# Binding a helix-and-strand surface on the AHAS-II small subunit

The site on the small subunit of gammaproteobacterial acetolactate synthase isozyme II (AHAS-II) poses a mixed chemical problem. Its helices and strands present hydrophobic side chains beside charges and exposed backbone, so a binder must cover nonpolar surface while compensating polar groups for the water they lose.

The target sequence: MQRYDLTLKAEKRPETLERILRVVRHRGFEVLTLNAQNCGNQFEITLSVQSERAIELLTYQLSKLIDVTVIE

Our starting binder is an antibody Fv: VH: QVQLVQSGAEVKKPGASVKVSCKASGYTFTYAYYNWMRQAPGQGLEWMGWIEPNKVDTKYADKFQGRVTFTLDTSISTAYMELSRLRSDDTAVYYCARRLLSRGYFDYWGQGTLVTVSS VL: DVVMTQSPLSLPVTLGQPASISCRSSQSLSEYLLKRKFHWYLQKPGQSPQLLIYKVSNRASGVPDRFSGSGSGTDFTLKISRVEAEDVGVYYCMQSSNFTYTFGQGTKLEIK

Backbone model:
Amino acid sequence: MQRYDLTLKAEKRPETLERILRVVRHRGFEVLTLNAQNCGNQFEITLSVQSERAIELLTYQLSKLIDVTVIE
Amino acid sequence: QVQLVQSGAEVKKPGASVKVSCKASGYTFTYAYYNWMRQAPGQGLEWMGWIEPNKVDTKYADKFQGRVTFTLDTSISTAYMELSRLRSDDTAVYYCARRLLSRGYFDYWGQGTLVTVSS
Amino acid sequence: DVVMTQSPLSLPVTLGQPASISCRSSQSLSEYLLKRKFHWYLQKPGQSPQLLIYKVSNRASGVPDRFSGSGSGTDFTLKISRVEAEDVGVYYCMQSSNFTYTFGQGTKLEIK
Repeated sequence: MQRYDLTLKAEKRPETLERILRVVRHRGFEVLTLNAQNCGNQFEITLSVQSERAIELLTYQLSKLIDVTVIE
Repeated sequence: QVQLVQSGAEVKKPGASVKVSCKASGYTFTYAYYNWMRQAPGQGLEWMGWIEPNKVDTKYADKFQGRVTFTLDTSISTAYMELSRLRSDDTAVYYCARRLLSRGYFDYWGQGTLVTVSS
Repeated sequence: DVVMTQSPLSLPVTLGQPASISCRSSQSLSEYLLKRKFHWYLQKPGQSPQLLIYKVSNRASGVPDRFSGSGSGTDFTLKISRVEAEDVGVYYCMQSSNFTYTFGQGTKLEIK
């Protein structure tokens, strides 16, 4: 079981946060913390997750989301 | 083994363009952003920007905006940097490096490509 | 824009003696961000840069334990407890901010 901290920028659309969280759940990661703040016309999101799976299974899918512009 | 292999040295005249390639192996190409740095002779490292392989988004450092273009070819796991309107102070070693999506640092670097701009 | 200022820029050291390199960020970071955003690289003569210390104090794979990193606020320090010949090169600090990256000027470590 490993813990990962991610920072994302995403477009502000009604479904953006829900879509991100759906991907996290679908990939088998547990959300530990989530914070989303307005940053101009985007969300800046900090996300802590844990899983026995490789983080790349999650980060790759998040990077494919149209709303997600940057991951770190 | 993770490896980034860059194209060979180039000699260019002022006003020309140069395109440097960076071929990745030993990992899944789409799991990383590809960053470009340069280093003029006797000088420090300078970040030029990045390209990400999934939506092909780019970020360019302000100094290079308008002169540099990043591209990639996922089918051959290769990232490219093109610098146009070359001038003598663009003489430098150019590096690619990977940043895995979950990290804020560059864990593997290419071997560097010397670009010499002289009349 | 973030500016990273290293000191000293040139560091001649007697073999076997300690060395210390400072890096100051123009951007203040909280302790949480500090641990995520600040890193050190070593460029040995004729080589590409290589990751040395990540997230302030974590040694990269294969880095000897004579290397240590620390820092708080805007001030960061890299220490070598006993300099060896293989430690020669240029040391760079780097900070990420808003998905951009800034390097210090570099510190050239040499054996005198």

Every structure and binding outcome here comes from computation rather than experiment. Binder residues are marked HC (heavy chain) or LC (light chain) and numbered sequentially along each; unmarked residues are the target's. Each round compares one edit with the parent, the best design so far.

## Round 1: HC Asn54Leu

HC Asn54, in CDR-H2, rests against Tyr60 and hydrogen-bonds to Ser63. In the model, leucine renders the binder no more or less sticky toward the target, so the parent stays. Leucine contacts both helix residues, and its packing may just offset the lost hydrogen bond.

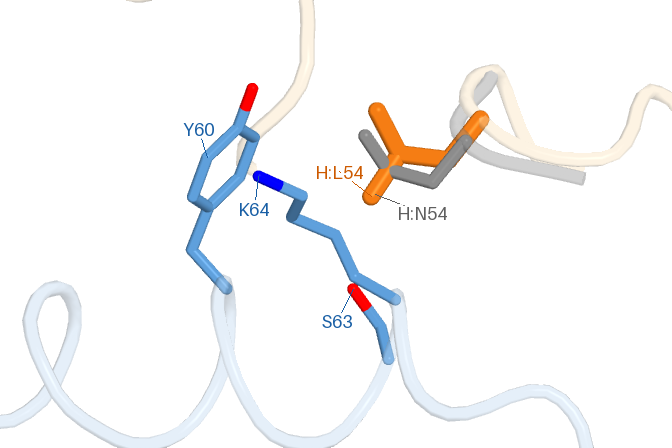
HC Asn54Leu, with the old side chain gray, the new one orange, and target Tyr60, Ser63 and Lys64 blue. Throughout, dashed lines are the polar contacts of just the one model drawn; the text follows the consensus of the predictions, so the two can differ.

## Round 2: HC Gly104Ser

HC Gly104, in CDR-H3, only grazes Glu72. The predicted verdict on serine is improved binding, and the edit is carried forward. Serine sits against Glu72, while LC Lys37 gains a hydrogen bond to Thr7. A small side chain plausibly fills spare room and steadies the loop.

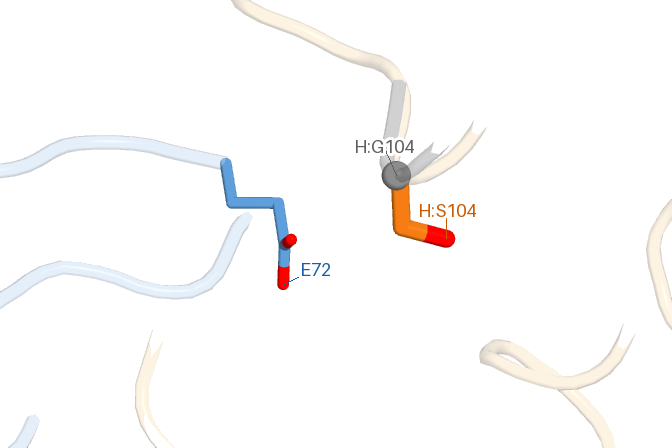
HC Gly104Ser beside target Glu72.

## Round 3: LC Leu33Thr

LC Leu33, in CDR-L1, makes glancing contact with Thr46. Threonine is flagged as having little effect on predicted affinity, and is not kept. It has no persistent target contact, suggesting that this position contributes little.

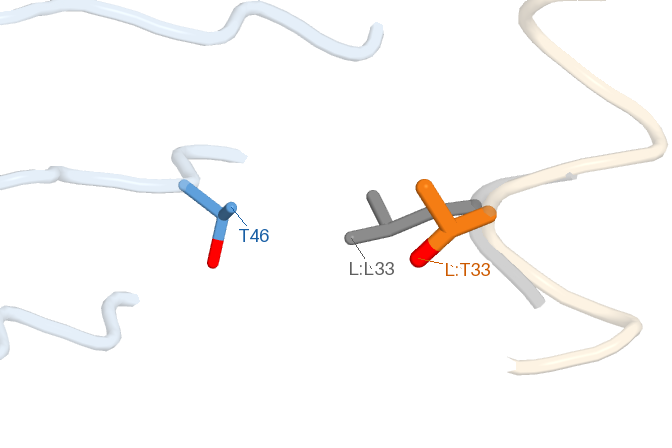
LC Leu33Thr with target Thr46.

## Round 4: HC Asn54Val

In the current parent, HC Asn54 touches Tyr60 and Lys64 and hydrogen-bonds to Ser63. The binder with valine is predicted to outbind the parent, and replaces it. Valine lies against Tyr60, Ser63 and Lys64. Since leucine gives no gain, albeit in an earlier parent, compact shape may matter more than hydrophobicity alone.

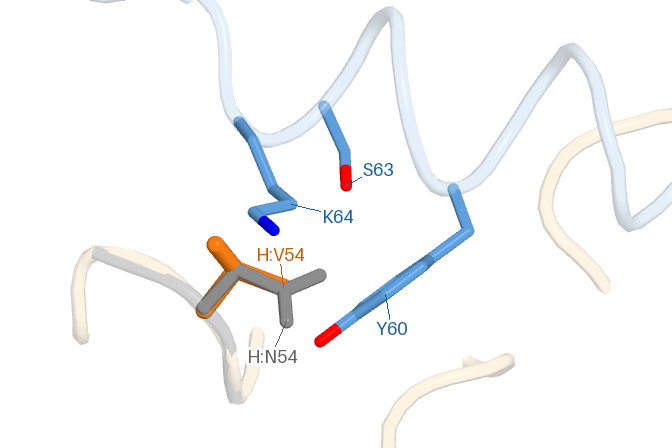
HC Asn54Val with target Tyr60, Ser63 and Lys64.

## Round 5: HC Val54Gln

Glutamine now replaces HC Val54, which covers Tyr60, Ser63 and Lys64. Relative to the parent, the edit is predicted to be detrimental to binding, so valine stays. Glutamine reaches the same residues, so contacts alone do not explain the loss. A long polar side chain may cost more to immobilize and desolvate.

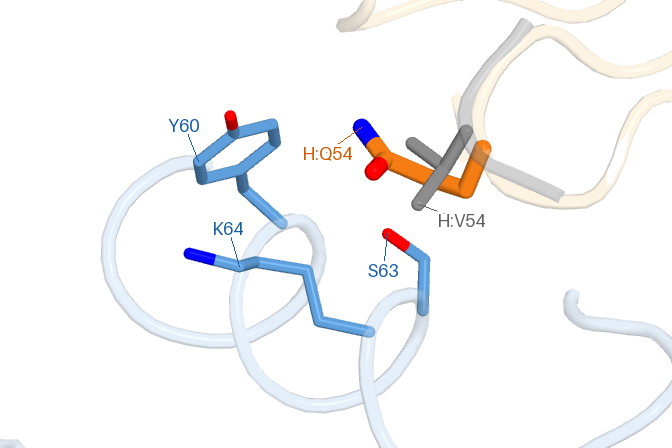
HC Val54Gln with target Tyr60, Ser63 and Lys64.

## Round 6: LC Ser96Asn

LC Ser96, in CDR-L3, hydrogen-bonds to Glu72. As modelled, asparagine renders the binder far less sticky, and is dropped. It still bonds to Glu72, and HC Leu101 adds a backbone-to-backbone hydrogen bond there, but LC Phe99 loses contact with Leu8. These changes hardly account for so large a loss; perhaps the extra bulk strains the loop.

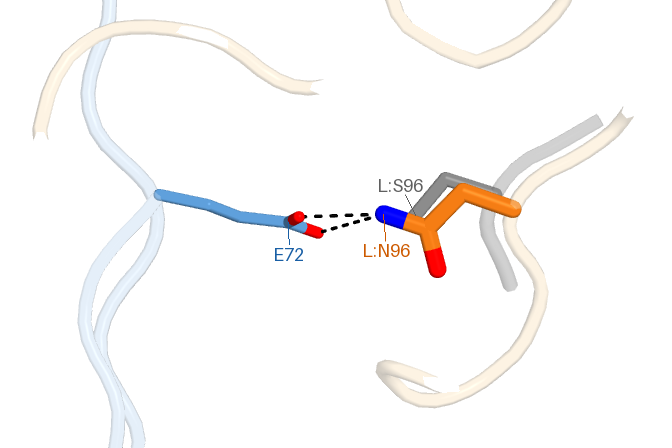
LC Ser96Asn beside target Glu72.

## Round 7: LC Phe99Pro

LC Phe99, also in CDR-L3, spans the strand residues Thr7, Leu8, Lys9, Val70, Ile71 and Glu72. The computed verdict on proline is greatly reduced binding, and phenylalanine stays. Proline merely brushes Lys9 and Val70. Neighbouring LC Asn98 settles against both, exchanging its Lys9 hydrogen bond for one involving backbone. That apparently cannot replace a broad aromatic surface, and proline may also distort the loop.

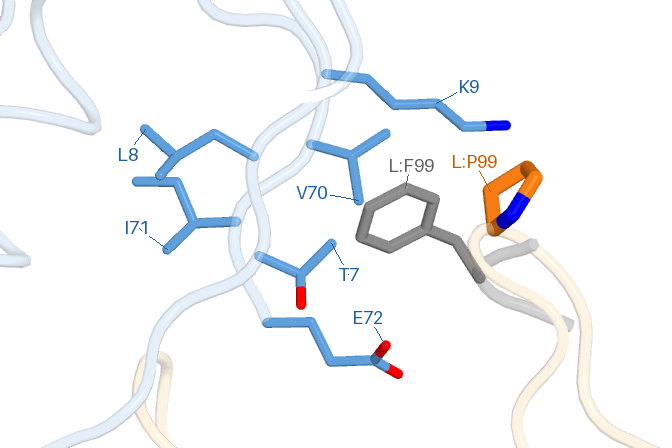
LC Phe99Pro with target Thr7, Leu8, Lys9, Val70, Ile71 and Glu72.

## Round 8: LC Ser96Asp

Here aspartate replaces LC Ser96, a hydrogen-bond partner of Glu72. The prediction flags an affinity loss, so the parent stands. Aspartate puts negative charge near Glu72, and HC Ser104 loses its contact there. Glu72 does gain a salt bridge with HC Arg99 and a backbone hydrogen bond with HC Leu101. Repulsion probably contributes, but neutral asparagine fares worse still, suggesting that size matters too.

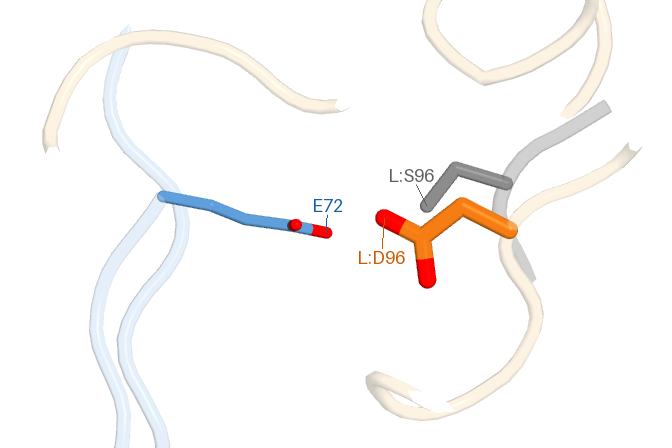
LC Ser96Asp beside target Glu72.

## Round 9: HC Asp57Leu

HC Asp57, in CDR-H2, scarcely reaches Thr69. With leucine, the binder is expected to outbind the parent, and we carry it forward. Leucine nestles against Thr69; elsewhere LC Tyr32 gains a hydrogen bond to Asp5 and LC Phe99 loses contact with Ile71. A nonpolar side chain probably suits threonine's methyl group better than a carboxylate does.

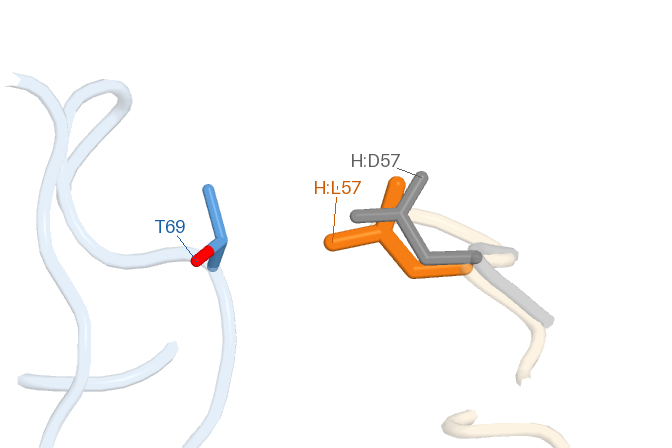
HC Asp57Leu beside target Thr69.

## Round 10: HC Arg99Asn

HC Arg99, in CDR-H3, hydrogen-bonds to the Ile71 backbone and lies along Glu72. Asparagine is predicted to be strongly detrimental relative to the parent, and is discarded. It makes no lasting target contact. HC Tyr33 loses its packing with Val70, HC Leu101 parts from Ile71, and LC Lys37 loses its Thr7 bond, although HC Lys55 gains contact with Lys64. Arginine's reach seems to support the surrounding interface.

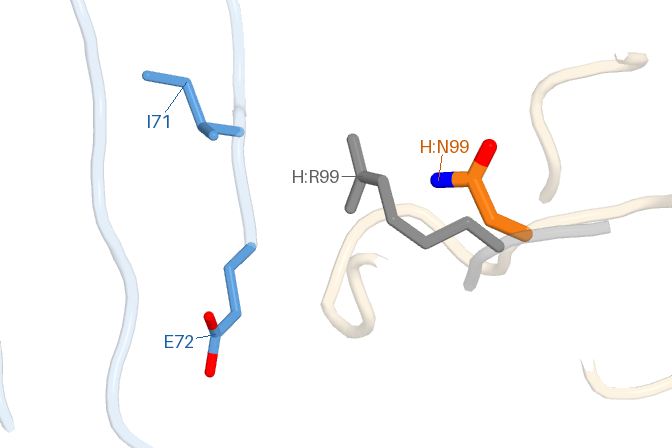
HC Arg99Asn with target Ile71 and Glu72.

## Round 11: LC Tyr101Leu

LC Tyr101, in CDR-L3, hydrogen-bonds to Glu72. In the prediction, leucine leaves the binder much less sticky, so tyrosine remains. Leucine finds no stable target partner, HC Tyr33 comes away from Val70, and LC Tyr32 loses a hydrogen bond to Ser48. The damage may therefore extend beyond the missing Glu72 bond.

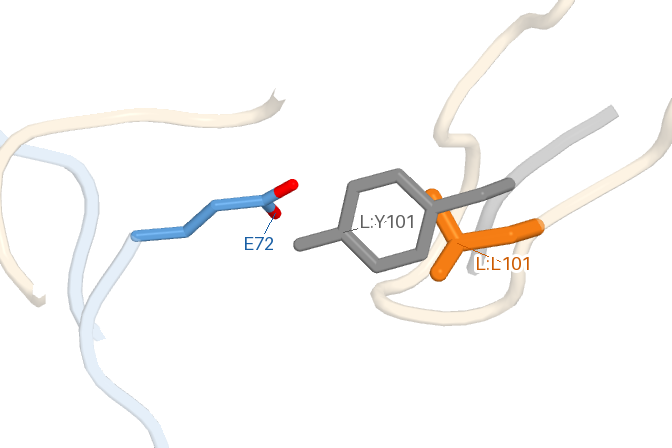
LC Tyr101Leu with target Glu72.

## Round 12: HC Leu101Met

HC Leu101, in CDR-H3, contacts Thr59 and Ile71. The modelled verdict on methionine is improved binding, making this the new parent. Methionine keeps Thr59 and trades Ile71 for Ser63. Its flexible, unbranched side chain may follow the helix surface more closely.

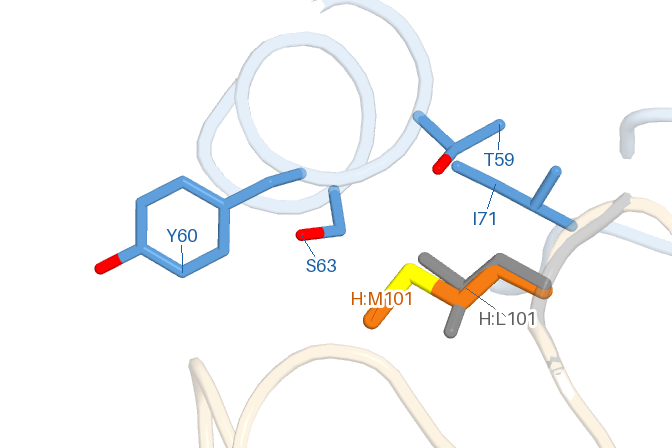
HC Leu101Met with target Thr59, Tyr60, Ser63 and Ile71.

## Round 13: LC Tyr101Asn

In this parent, LC Tyr101 both leans on Glu72 and hydrogen-bonds to it. Asparagine is flagged as leaving predicted affinity about the same, and is not adopted. Like leucine, it has no consistent target contact, so losing the Glu72 bond cannot by itself explain leucine's large penalty. Polarity or the changed parent may matter, but the contacts do not settle this.

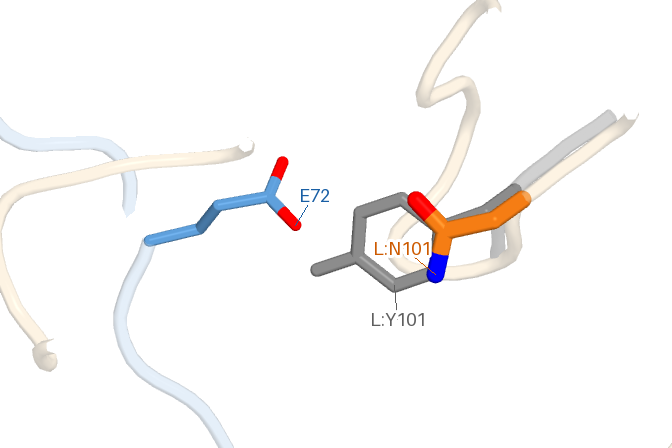
LC Tyr101Asn with target Glu72.

## Round 14: LC Arg36Lys

LC Arg36, in CDR-L1, lies against Asp5 and forms a salt bridge with it. The binder with lysine roughly matches the parent in computed binding, and arginine stays. Lysine keeps the positive charge but only skims Asp5, so the salt bridge appears to add little.

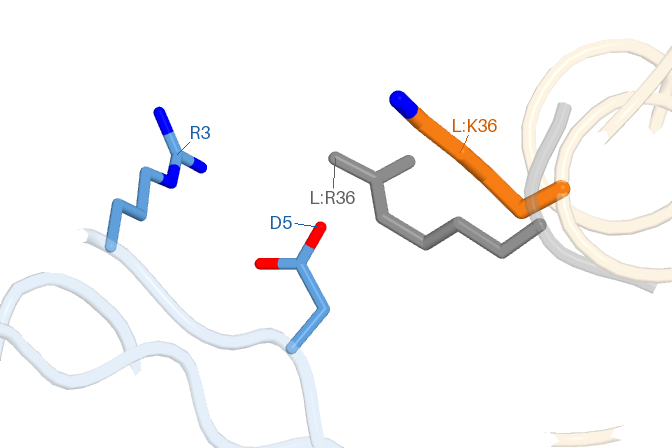
LC Arg36Lys with target Arg3 and Asp5.

## Round 15: HC Tyr31Thr

HC Tyr31, in CDR-H1, covers Glu56 and Tyr60. Threonine is expected to be neutral for binding, leaving the parent unchanged. It retains only Glu56, and HC Thr30 also loses touch with Tyr60. This loop's packing against Tyr60 seems dispensable.

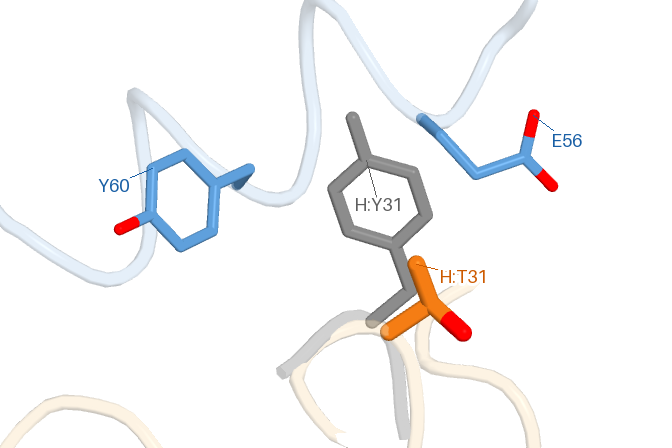
HC Tyr31Thr with target Glu56 and Tyr60.

## Round 16: LC Asn98Asp

LC Asn98, in CDR-L3, hydrogen-bonds to Lys9. In the model, aspartate renders the binder about as sticky as before, and is not retained. It forms a salt bridge with Lys9 but also sits near Glu44, so attraction and repulsion may cancel.

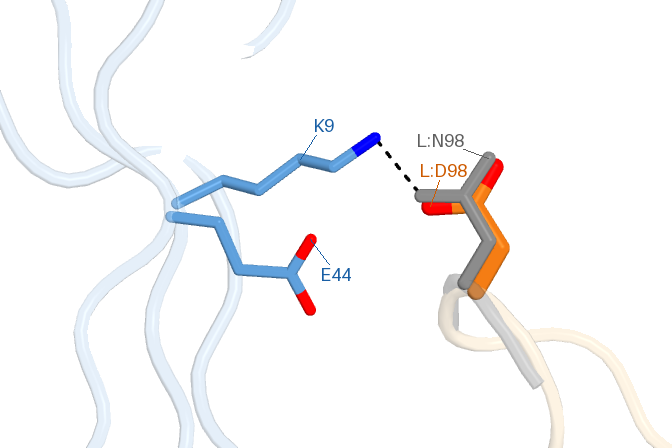
LC Asn98Asp with target Lys9 and Glu44.

## The combined edits: HC Asn54Val, Asp57Leu, Leu101Met and Gly104Ser

The best design overall is the parent from round 12. It carries these four HC edits, has a confidently modelled interface, and is predicted to bind far better than the start.

Its sequence: VH: QVQLVQSGAEVKKPGASVKVSCKASGYTFTYAYYNWMRQAPGQGLEWMGWIEPVKVLTKYADKFQGRVTFTLDTSISTAYMELSRLRSDDTAVYYCARRLMSRSYFDYWGQGTLVTVSS VL: DVVMTQSPLSLPVTLGQPASISCRSSQSLSEYLLKRKFHWYLQKPGQSPQLLIYKVSNRASGVPDRFSGSGSGTDFTLKISRVEAEDVGVYYCMQSSNFTYTFGQGTKLEIK

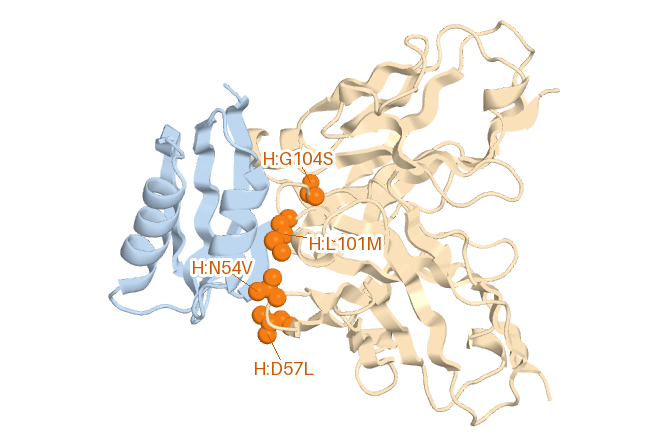
The whole final complex, with the target pale blue, the binder pale orange, and side chains that differ from the start as orange spheres.

## What this target wants from a binder

On the strands, the predictions favor a broad aromatic residue at LC 99 and a long hydrogen-bond donor, arginine, at HC 99 to reach the Ile71 backbone. Around Glu72 they favor small hydroxyl side chains at LC 96 and HC 104, and beside Thr69 a nonpolar leucine at HC 57.

Against the helix, they favor hydrophobic residues of particular shapes: compact valine at HC 54 and flexible methionine at HC 101. HC 31 and LC 33, 36 and 98 tolerate the substitutions tried, and neither adding nor losing a salt bridge necessarily changes predicted binding.

The predictions argue against proline at LC 99, a short amide at HC 99, larger or acidic residues at LC 96, and glutamine at HC 54. At LC 101 they accept tyrosine or asparagine and disfavor leucine, though the two replacements are compared with different parents.